Designing a Minibinder Against a Parachlamydiaceae DUF952 Domain, One Mutant at a Time

The target was a DUF952 domain-containing protein from Parachlamydiaceae, and the binder was a minibinder of 65 residues.

Target sequence: MREESACPAYLYKIVSPESWGESLLRNQFVPSAPDTDFIHLATAAQLPQIVQKFWSNQDHIILKLLSNKLTGRLVYEANPGGTNKYYHLYEGSIPLEAVVDITVHAISP

Starting binder sequence: MTDKEKEELIEMIIESIVAVFRIKKRRIEKNGEDDSGYLEELRERYEKAVKRYRKILRKVREENQ

Structure prediction before any mutation:
Amino acid sequence: MREESACPAYLYKIVSPESWGESLLRNQFVPSAPDTDFIHLATAAQLPQIVQKFWSNQDHIILKLLSNKLTGRLVYEANPGGTNKYYHLYEGSIPLEAVVDITVHAISP
Amino acid sequence: MTDKEKEELIEMIIESIVAVFRIKKRRIEKNGEDDSGYLEELRERYEKAVKRYRKILRKVREENQ
């Protein structure tokens, strides 16, 4: 299968402090409720607009991930109702060993 | 992942645990908080996690030396 579209070496996951805290307490990534069917991942270029649209004025953590350490099936497709394409991770997980950078954005109310 | 990169990741994990605890503590205190001992339970859980990662960090540093 040579046609496998080139996946970026790095993908990013934005998580809440609650979700990331639970992951660290369990020593295992814990998907949040919106990620029940698949995990939403972003490229570096997509981060600013995602943060502005969905995480403005909210505490959040950005995880930089090695895409080749993710388990499951990556699909590059539009979210339901949208036109921009994002990576979706089906039937898989984010091992903590895939994390190569952690950026904490704490924003006071 | 090199031993140096693994060391840096564990340091970042520890820092993020502390940062997350600080965020959650602030929210509890601002909301008039829970006096049922929830904050103390949270502190104990996060300290235990930090101790775990510090132990791993120590082992990585010893192997790197």

The structures here were computed, not measured, and so was every effect on binding, which was judged from how a structure prediction model rated the interface.

We began with a triple mutant of the starting design, carrying the substitutions A19L, R27L and K30I, all in the binder's first helix. Predicted binding was far weaker, so the starting design stayed the best. In that design, A19 packed against the target's V104, R27 formed salt bridges with the target's E18 and D59, and K30 had no steady contact. The model could not place the mutant with confidence, so its new contacts can't be read. Leucine has no charge to offer two acids, which probably hurt, but the three effects can't be separated.

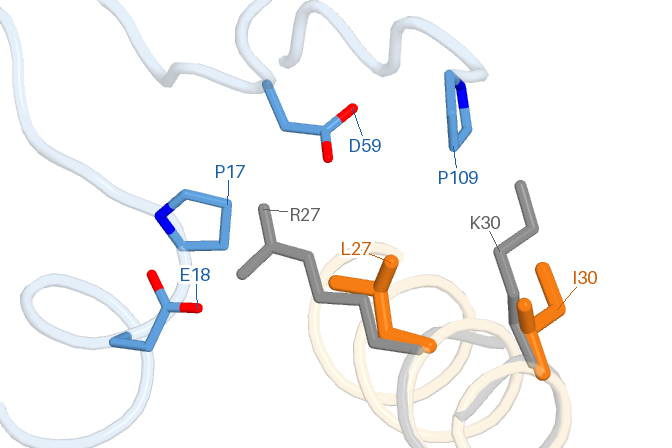
R27L and K30I laid onto the earlier design's pose, with the old side chains in gray, the new ones in orange and target residues including E18 and D59 in blue. Dashes in these pictures mark polar contacts in a single prediction; some don't hold up in repeat predictions, and the text doesn't count them.

The next mutant combined M12F and K30W in the first helix with Y53Q in the second. It was predicted to bind much worse, and the starting design was kept. M12 had packed on the target's D101, and Y53 had hydrogen-bonded to the target's N27, while K30 again had no steady partner to lose. No reliable pose came back. Phenylalanine is bulkier and stiffer than methionine, which may have suited the space beside D101 poorly, though the other two changes could share the blame.

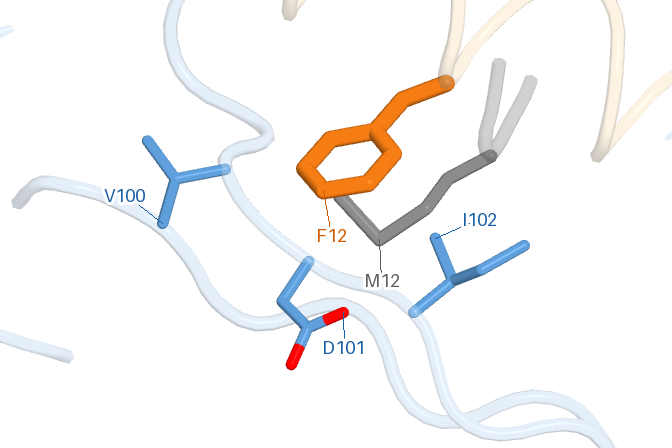
M12F beside the target's V100, D101 and I102.

M12F came back in another mutant, this time with R27N in the first helix and Y46I in the second. Computed binding went down sharply, and nothing was carried forward. The starting design had M12 on the target's D101, R27 bridging the target's E18 and D59, and Y46 lying against the target's L25. The model gave no trustworthy arrangement for the replacements. Asparagine is polar but uncharged, so the salt bridges could not have survived R27N; how much that mattered next to the other two is unknown.

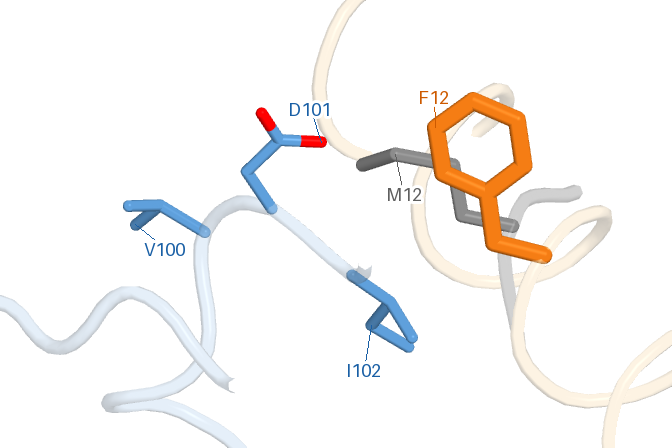
M12F, from the mutant that also carried R27N and Y46I, near the target's V100, D101 and I102.

Then came L9M, M12A and I23L, three substitutions along the first helix. Predicted affinity fell steeply, and the starting design held its place. L9 had packed on the target's V99, M12 on D101, and I23 on P17, D59 and A106. With the mutant's pose uncertain, the contacts don't show which change did the harm. L9M and I23L swap one oily side chain for another of similar size, whereas M12A removes most of a side chain, so lost bulk at position 12 is a reasonable suspect and no more.

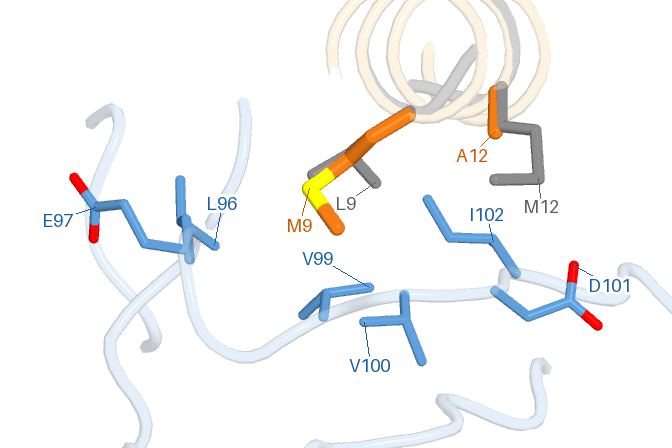
L9M and M12A laid onto the earlier design's pose, near target residues including V99 and D101.

Another triple mutant paired S16K in the first helix with R45L and Y46F in the second. The combination was predicted to be severely damaging, and we stayed with the starting design. There, S16 hydrogen-bonded to the target's W20, R45 formed a salt bridge with the target's E22 while packing on L25, and Y46 also packed on L25. The model lost confidence in the placement. Lysine is far larger than serine and may not have fitted beside W20, but R45L also gave up a charge that had faced an acid.

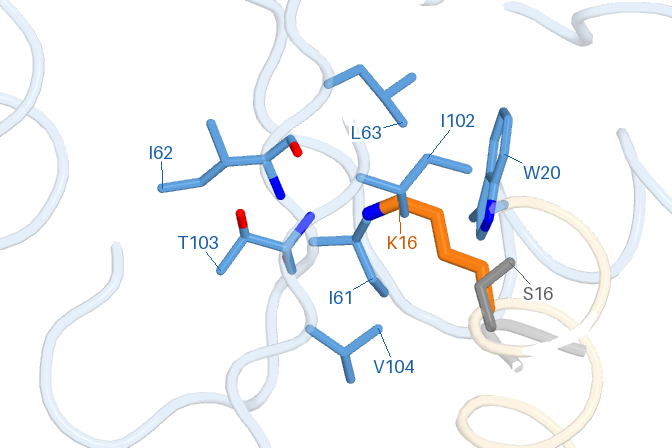
S16K laid onto the earlier design's pose, near target residues including W20 and I102.

A single substitution followed, V20H in the first helix. Predicted binding was far weaker, and the starting design remained the reference. V20 had packed on the target's P17, one small oily group against another. Histidine is larger and more polar, which probably made it a poor match for that surface. The model found no dependable pose, so this rests on the old contact alone, but here at least only one residue had changed.

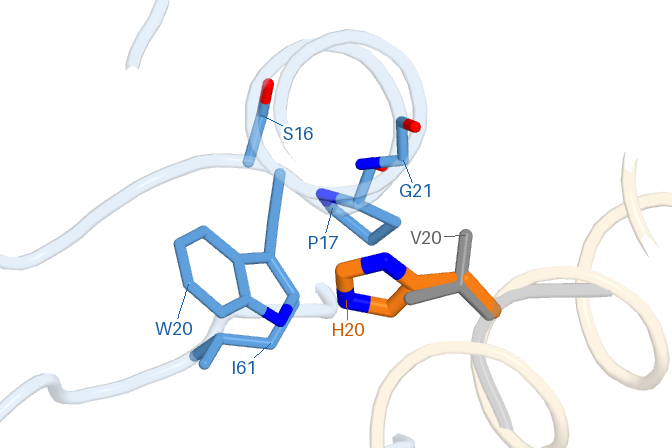
V20H laid onto the earlier design's pose, with the target's P17, W20 and G21 among the residues drawn.

M12I, also made alone, was computed to bind worse, a plain loss rather than a collapse, and it was not kept. This time the pose was readable. M12 had packed on the target's D101; I12 packed on V100 instead. Nearby, L9 moved from the target's V99 to E97, and S16 picked up packing on W20 and L24. Isoleucine is oily like methionine but shorter and branched, so it probably could not reach the same spot. The contacts were rearranged more than they were lost.

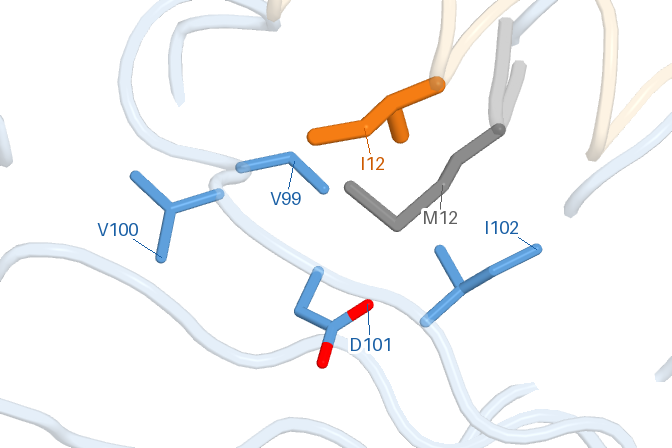
M12I near the target's V99, V100, D101 and I102.

In the second helix, A49I was the next substitution. It was predicted to be disadvantageous, again by a plain margin, and the starting design stayed in front. A49 had only grazed the target's L24 and L25, and I49 packed properly on L25. On paper that is a gain in oily contact, yet the prediction went the other way. The listed contacts don't explain why; they do show that an added contact is no guarantee of a better score.

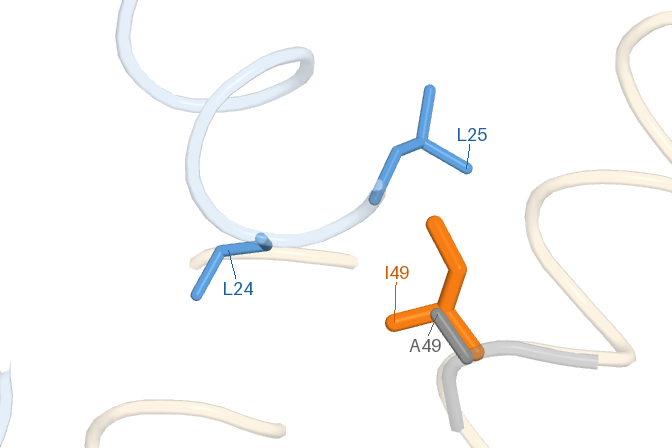
A49I beside the target's L24 and L25.

I23K put a charge into the first helix where there had been an oily side chain. Predicted affinity dropped heavily, and the substitution was set aside. I23 had packed on the target's P17, D59 and A106. Lysine might have been expected to like the acid D59, but it would also have had to bring its charge up to P17 and A106, which are nonpolar. That cost probably dominated, though the model's placement was too uncertain to show it.

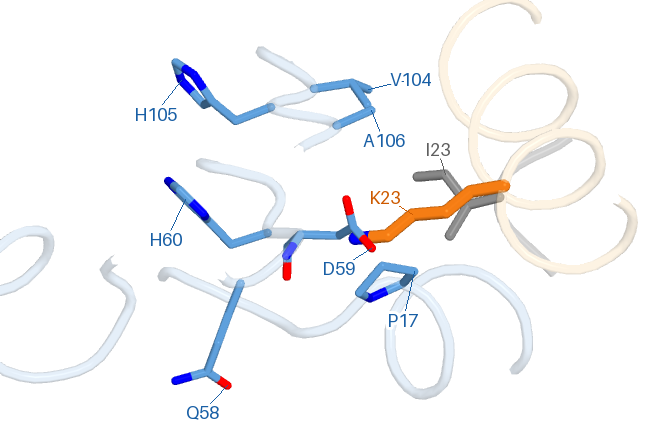
I23K laid onto the earlier design's pose, near target residues including P17, D59 and A106.

R27L returned in a mutant with two changes in the second helix, Y46W and Y53E. Together they were predicted to bind far worse, and the starting design was still the best design so far. At stake were R27's salt bridges to the target's E18 and D59, Y46's packing on L25, and Y53's hydrogen bond to N27. No confident arrangement emerged. Losing the positive charge of R27 was again a likely cost, but this mutant can't isolate it.

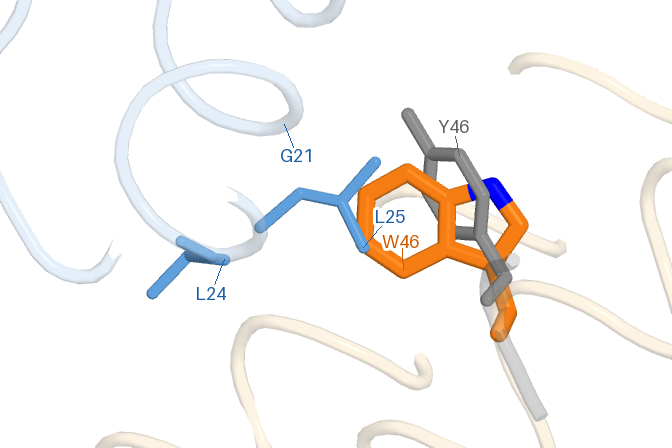
Y46W near the target's G21, L24 and L25.

Position 12 was tested once more with M12V on its own. Computed binding fell a long way, further than with M12I, and M12 was retained. Its packing on the target's D101 could not be traced in the mutant, because the pose was unreliable. Valine is shorter still than isoleucine and also branched, so the likely reading is the same: this place favors the reach of methionine.

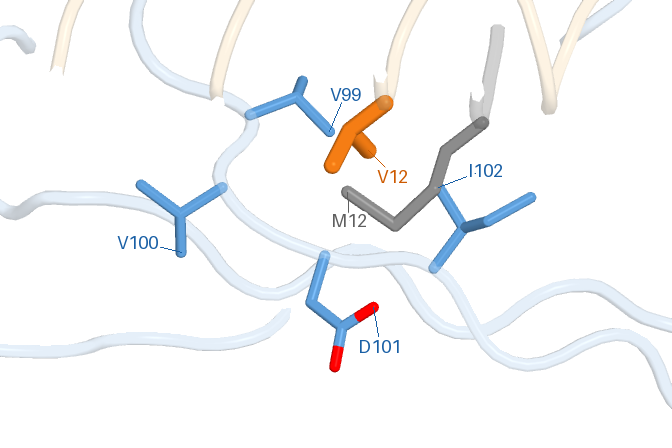
M12V near the target's V99, V100, D101 and I102.

L9R replaced an oily residue near the start of the first helix with a long, charged one. Predicted binding was stronger, and this mutant became the best design so far. L9 had packed on the target's V99. R9 instead hydrogen-bonded to the backbone of the target's L96 and V99. Arginine can offer several hydrogen bonds from one side chain, and that probably outweighed the oily contact it replaced.

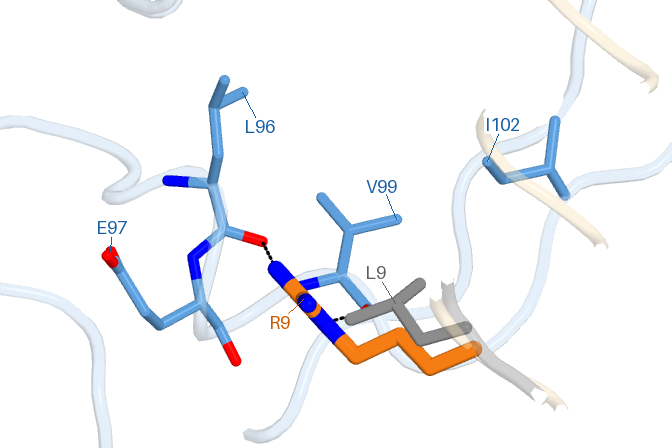
L9R near the target's L96, E97, V99 and I102.

On top of L9R, a mutant combined A19I and V20I in the first helix with R45E in the second. It was predicted to be much worse, so the L9R design stood. I19 kept A19's packing on the target's V104. I20 left P17 for W20, G21 and I61. E45 merely grazed L25, where R45 had packed, and the unchanged I23 lost its contacts with D59 and A106. The larger side chains at 19 and 20 may have pushed the helix off its seat, but R45E also reversed a charge, so the cause stays shared.

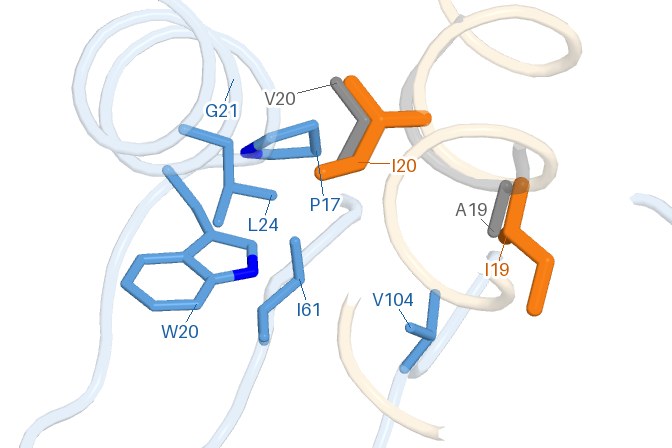
V20I and A19I near target residues including P17, W20, I61 and V104.

V20Y tested position 20 alone again. Predicted affinity collapsed, and V20 was kept. In the best design so far it packed on the target's P17. Tyrosine is much larger than valine, and most likely there was no room for it. The model gave no dependable pose to confirm this, but V20H, also bulkier, had failed in the same way.

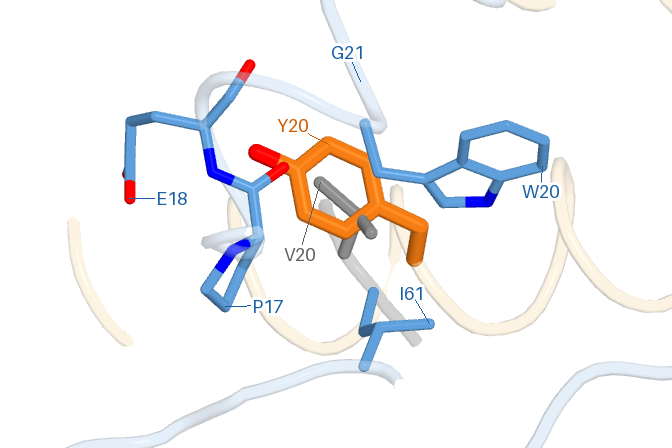
V20Y near the target's P17, E18, W20, G21 and I61.

R9D then reversed the charge at the position changed by L9R. The mutant was computed to bind worse, by a plain margin, and R9 remained. The hydrogen bonds from R9 to the backbone of the target's L96 and V99 disappeared, and D9 held no steady contact at all. Aspartate is short, and its negative charge is a poor prospect near the target's E97, so the loss is easy to rationalize.

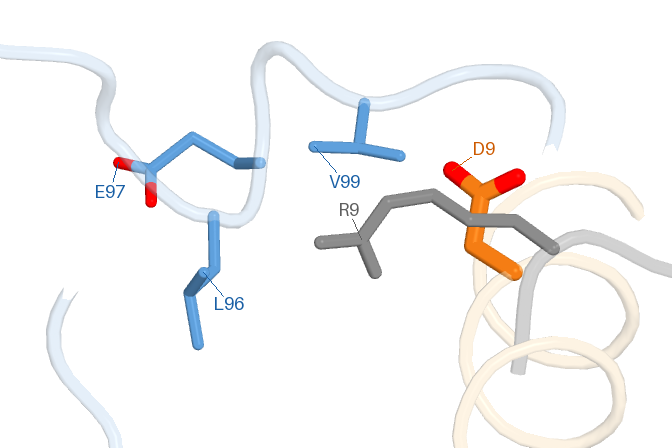
R9D near the target's L96, E97 and V99.

Y46W, seen earlier in company, was now tried alone. Predicted binding was weaker, though not drastically, and Y46 was carried on. Y46 had packed on the target's L25; W46 packed on G21 instead. Both side chains are aromatic, but tryptophan is larger, and it probably could not settle in the same place. Glycine has no side chain to pack against, which makes it a thin replacement for leucine.

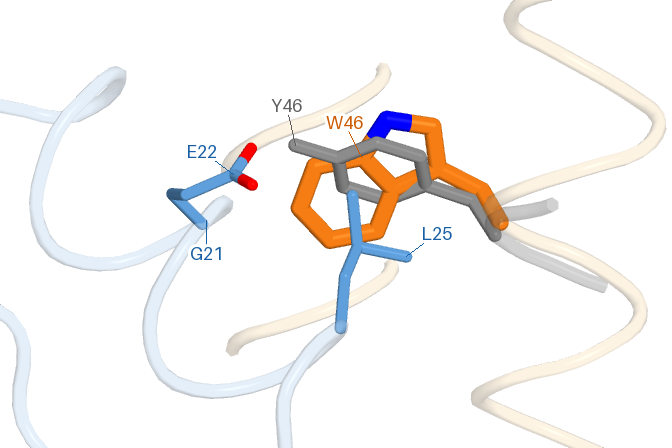
Y46W near the target's G21, E22 and L25.

The next mutant joined K24L in the first helix to R45Y and Y46N in the second. It was predicted to bind far worse, and the L9R design was not displaced. L24 gained packing on the target's E18. Y45 gained a hydrogen bond to the backbone of G21, with packing on G21 and L25. N46, however, had no steady contact where Y46 had packed on L25. Asparagine is small and polar, so that loss may have weighed most, but the three were never separated.

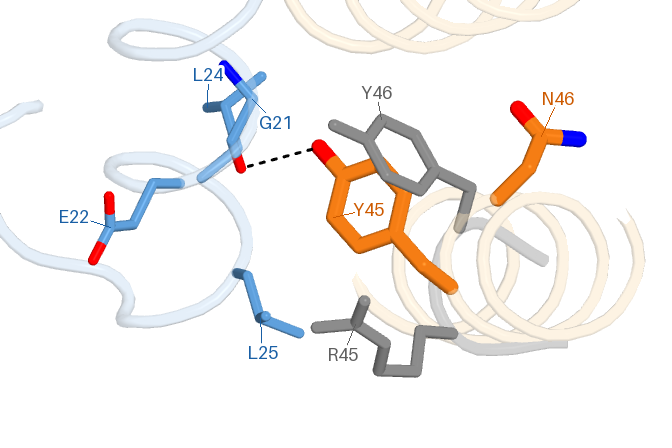
R45Y and Y46N near the target's G21, E22, L24 and L25.

S16T added a single methyl group in the first helix. For so small a change, the predicted damage was large, and S16 stayed. T16 kept the packing on the target's I102 but lost the hydrogen bond to W20. Elsewhere M12 gained packing on I102, and R45 gained a salt bridge with E22. The extra bulk probably disturbed the fit beside W20, yet the contacts alone don't account for so steep a fall.

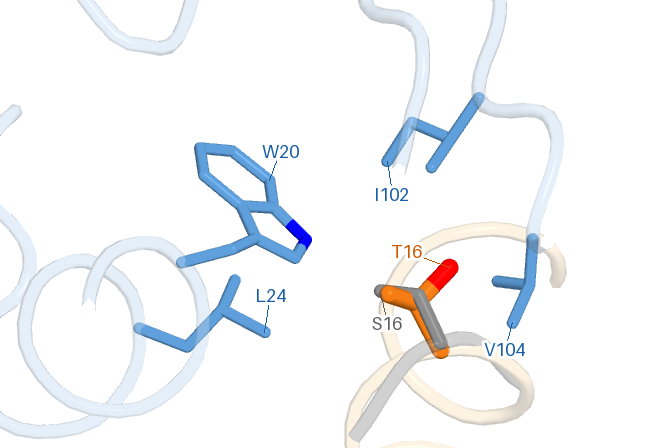
S16T near the target's W20, L24, I102 and V104.

One more mutant combined E8R in the first helix with A49K and V50A in the second. Its predicted binding was stronger, and it replaced the L9R design as the best. K49 packed on the target's L25 and hydrogen-bonded to the backbone of L24, where A49 had only brushed both residues. R52 gave up its own hydrogen bond to L24's backbone. Positions 8 and 50 had no steady contact before or after. Lysine's mix of oily length and polar tip plausibly suited this spot, but no mutant tested A49K alone.

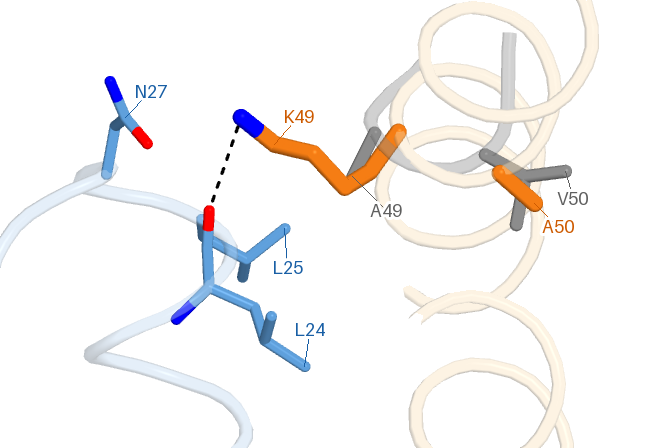
A49K and V50A near the target's L24, L25 and N27.

That mutant finished as the best design overall. It carried L9R, E8R, A49K and V50A, and was predicted to bind far better than the starting design, through an interface modelled with confidence.

Final binder sequence: MTDKEKERRIEMIIESIVAVFRIKKRRIEKNGEDDSGYLEELRERYEKKAKRYRKILRKVREENQ

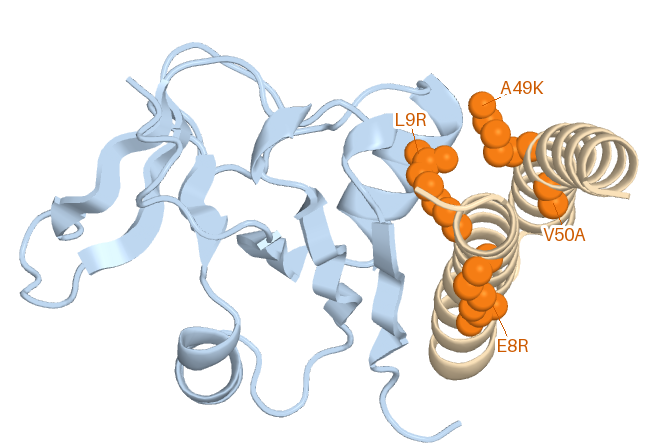
The whole final complex, with the target in pale blue, the binder in pale orange and the side chains that differ from the start shown as orange spheres.

So what does this target want from a binder? The predictions favor a first helix that fits closely. Position 20 wants a small oily residue against the target's P17: histidine and tyrosine each failed badly alone, and isoleucine failed in company. Position 23 wants an oily side chain against P17, D59 and A106; lysine was heavily penalized, and leucine was tried only in a mixture. Position 12 favors methionine beside D101, since isoleucine and valine both lost alone. Position 16 favors serine, small and able to hydrogen-bond to W20; even threonine was too much. Alanine at 19 sits against V104, and larger residues there appeared only in failed combinations.

At the edges, the predictions favor long side chains that can reach the target's backbone. Arginine at 9 beat both leucine and aspartate. Lysine at 49 arrived in a successful combination, whereas isoleucine there lost alone. Position 46 favors tyrosine over tryptophan against L25, with its other replacements seen only in mixtures. Arginines at 26 and 27 face the acids E18 and D59 in the final model; every mutant that removed R27's charge did badly, though never by that change alone. R45 packs on L25, and its replacements, too, were tested only in company.

What to avoid, then, is extra bulk in the tight stretch around 16 and 20, charge at 23, and negative charge at 9. Treat new contacts with caution as well, because several mutants gained them and were still predicted to bind worse.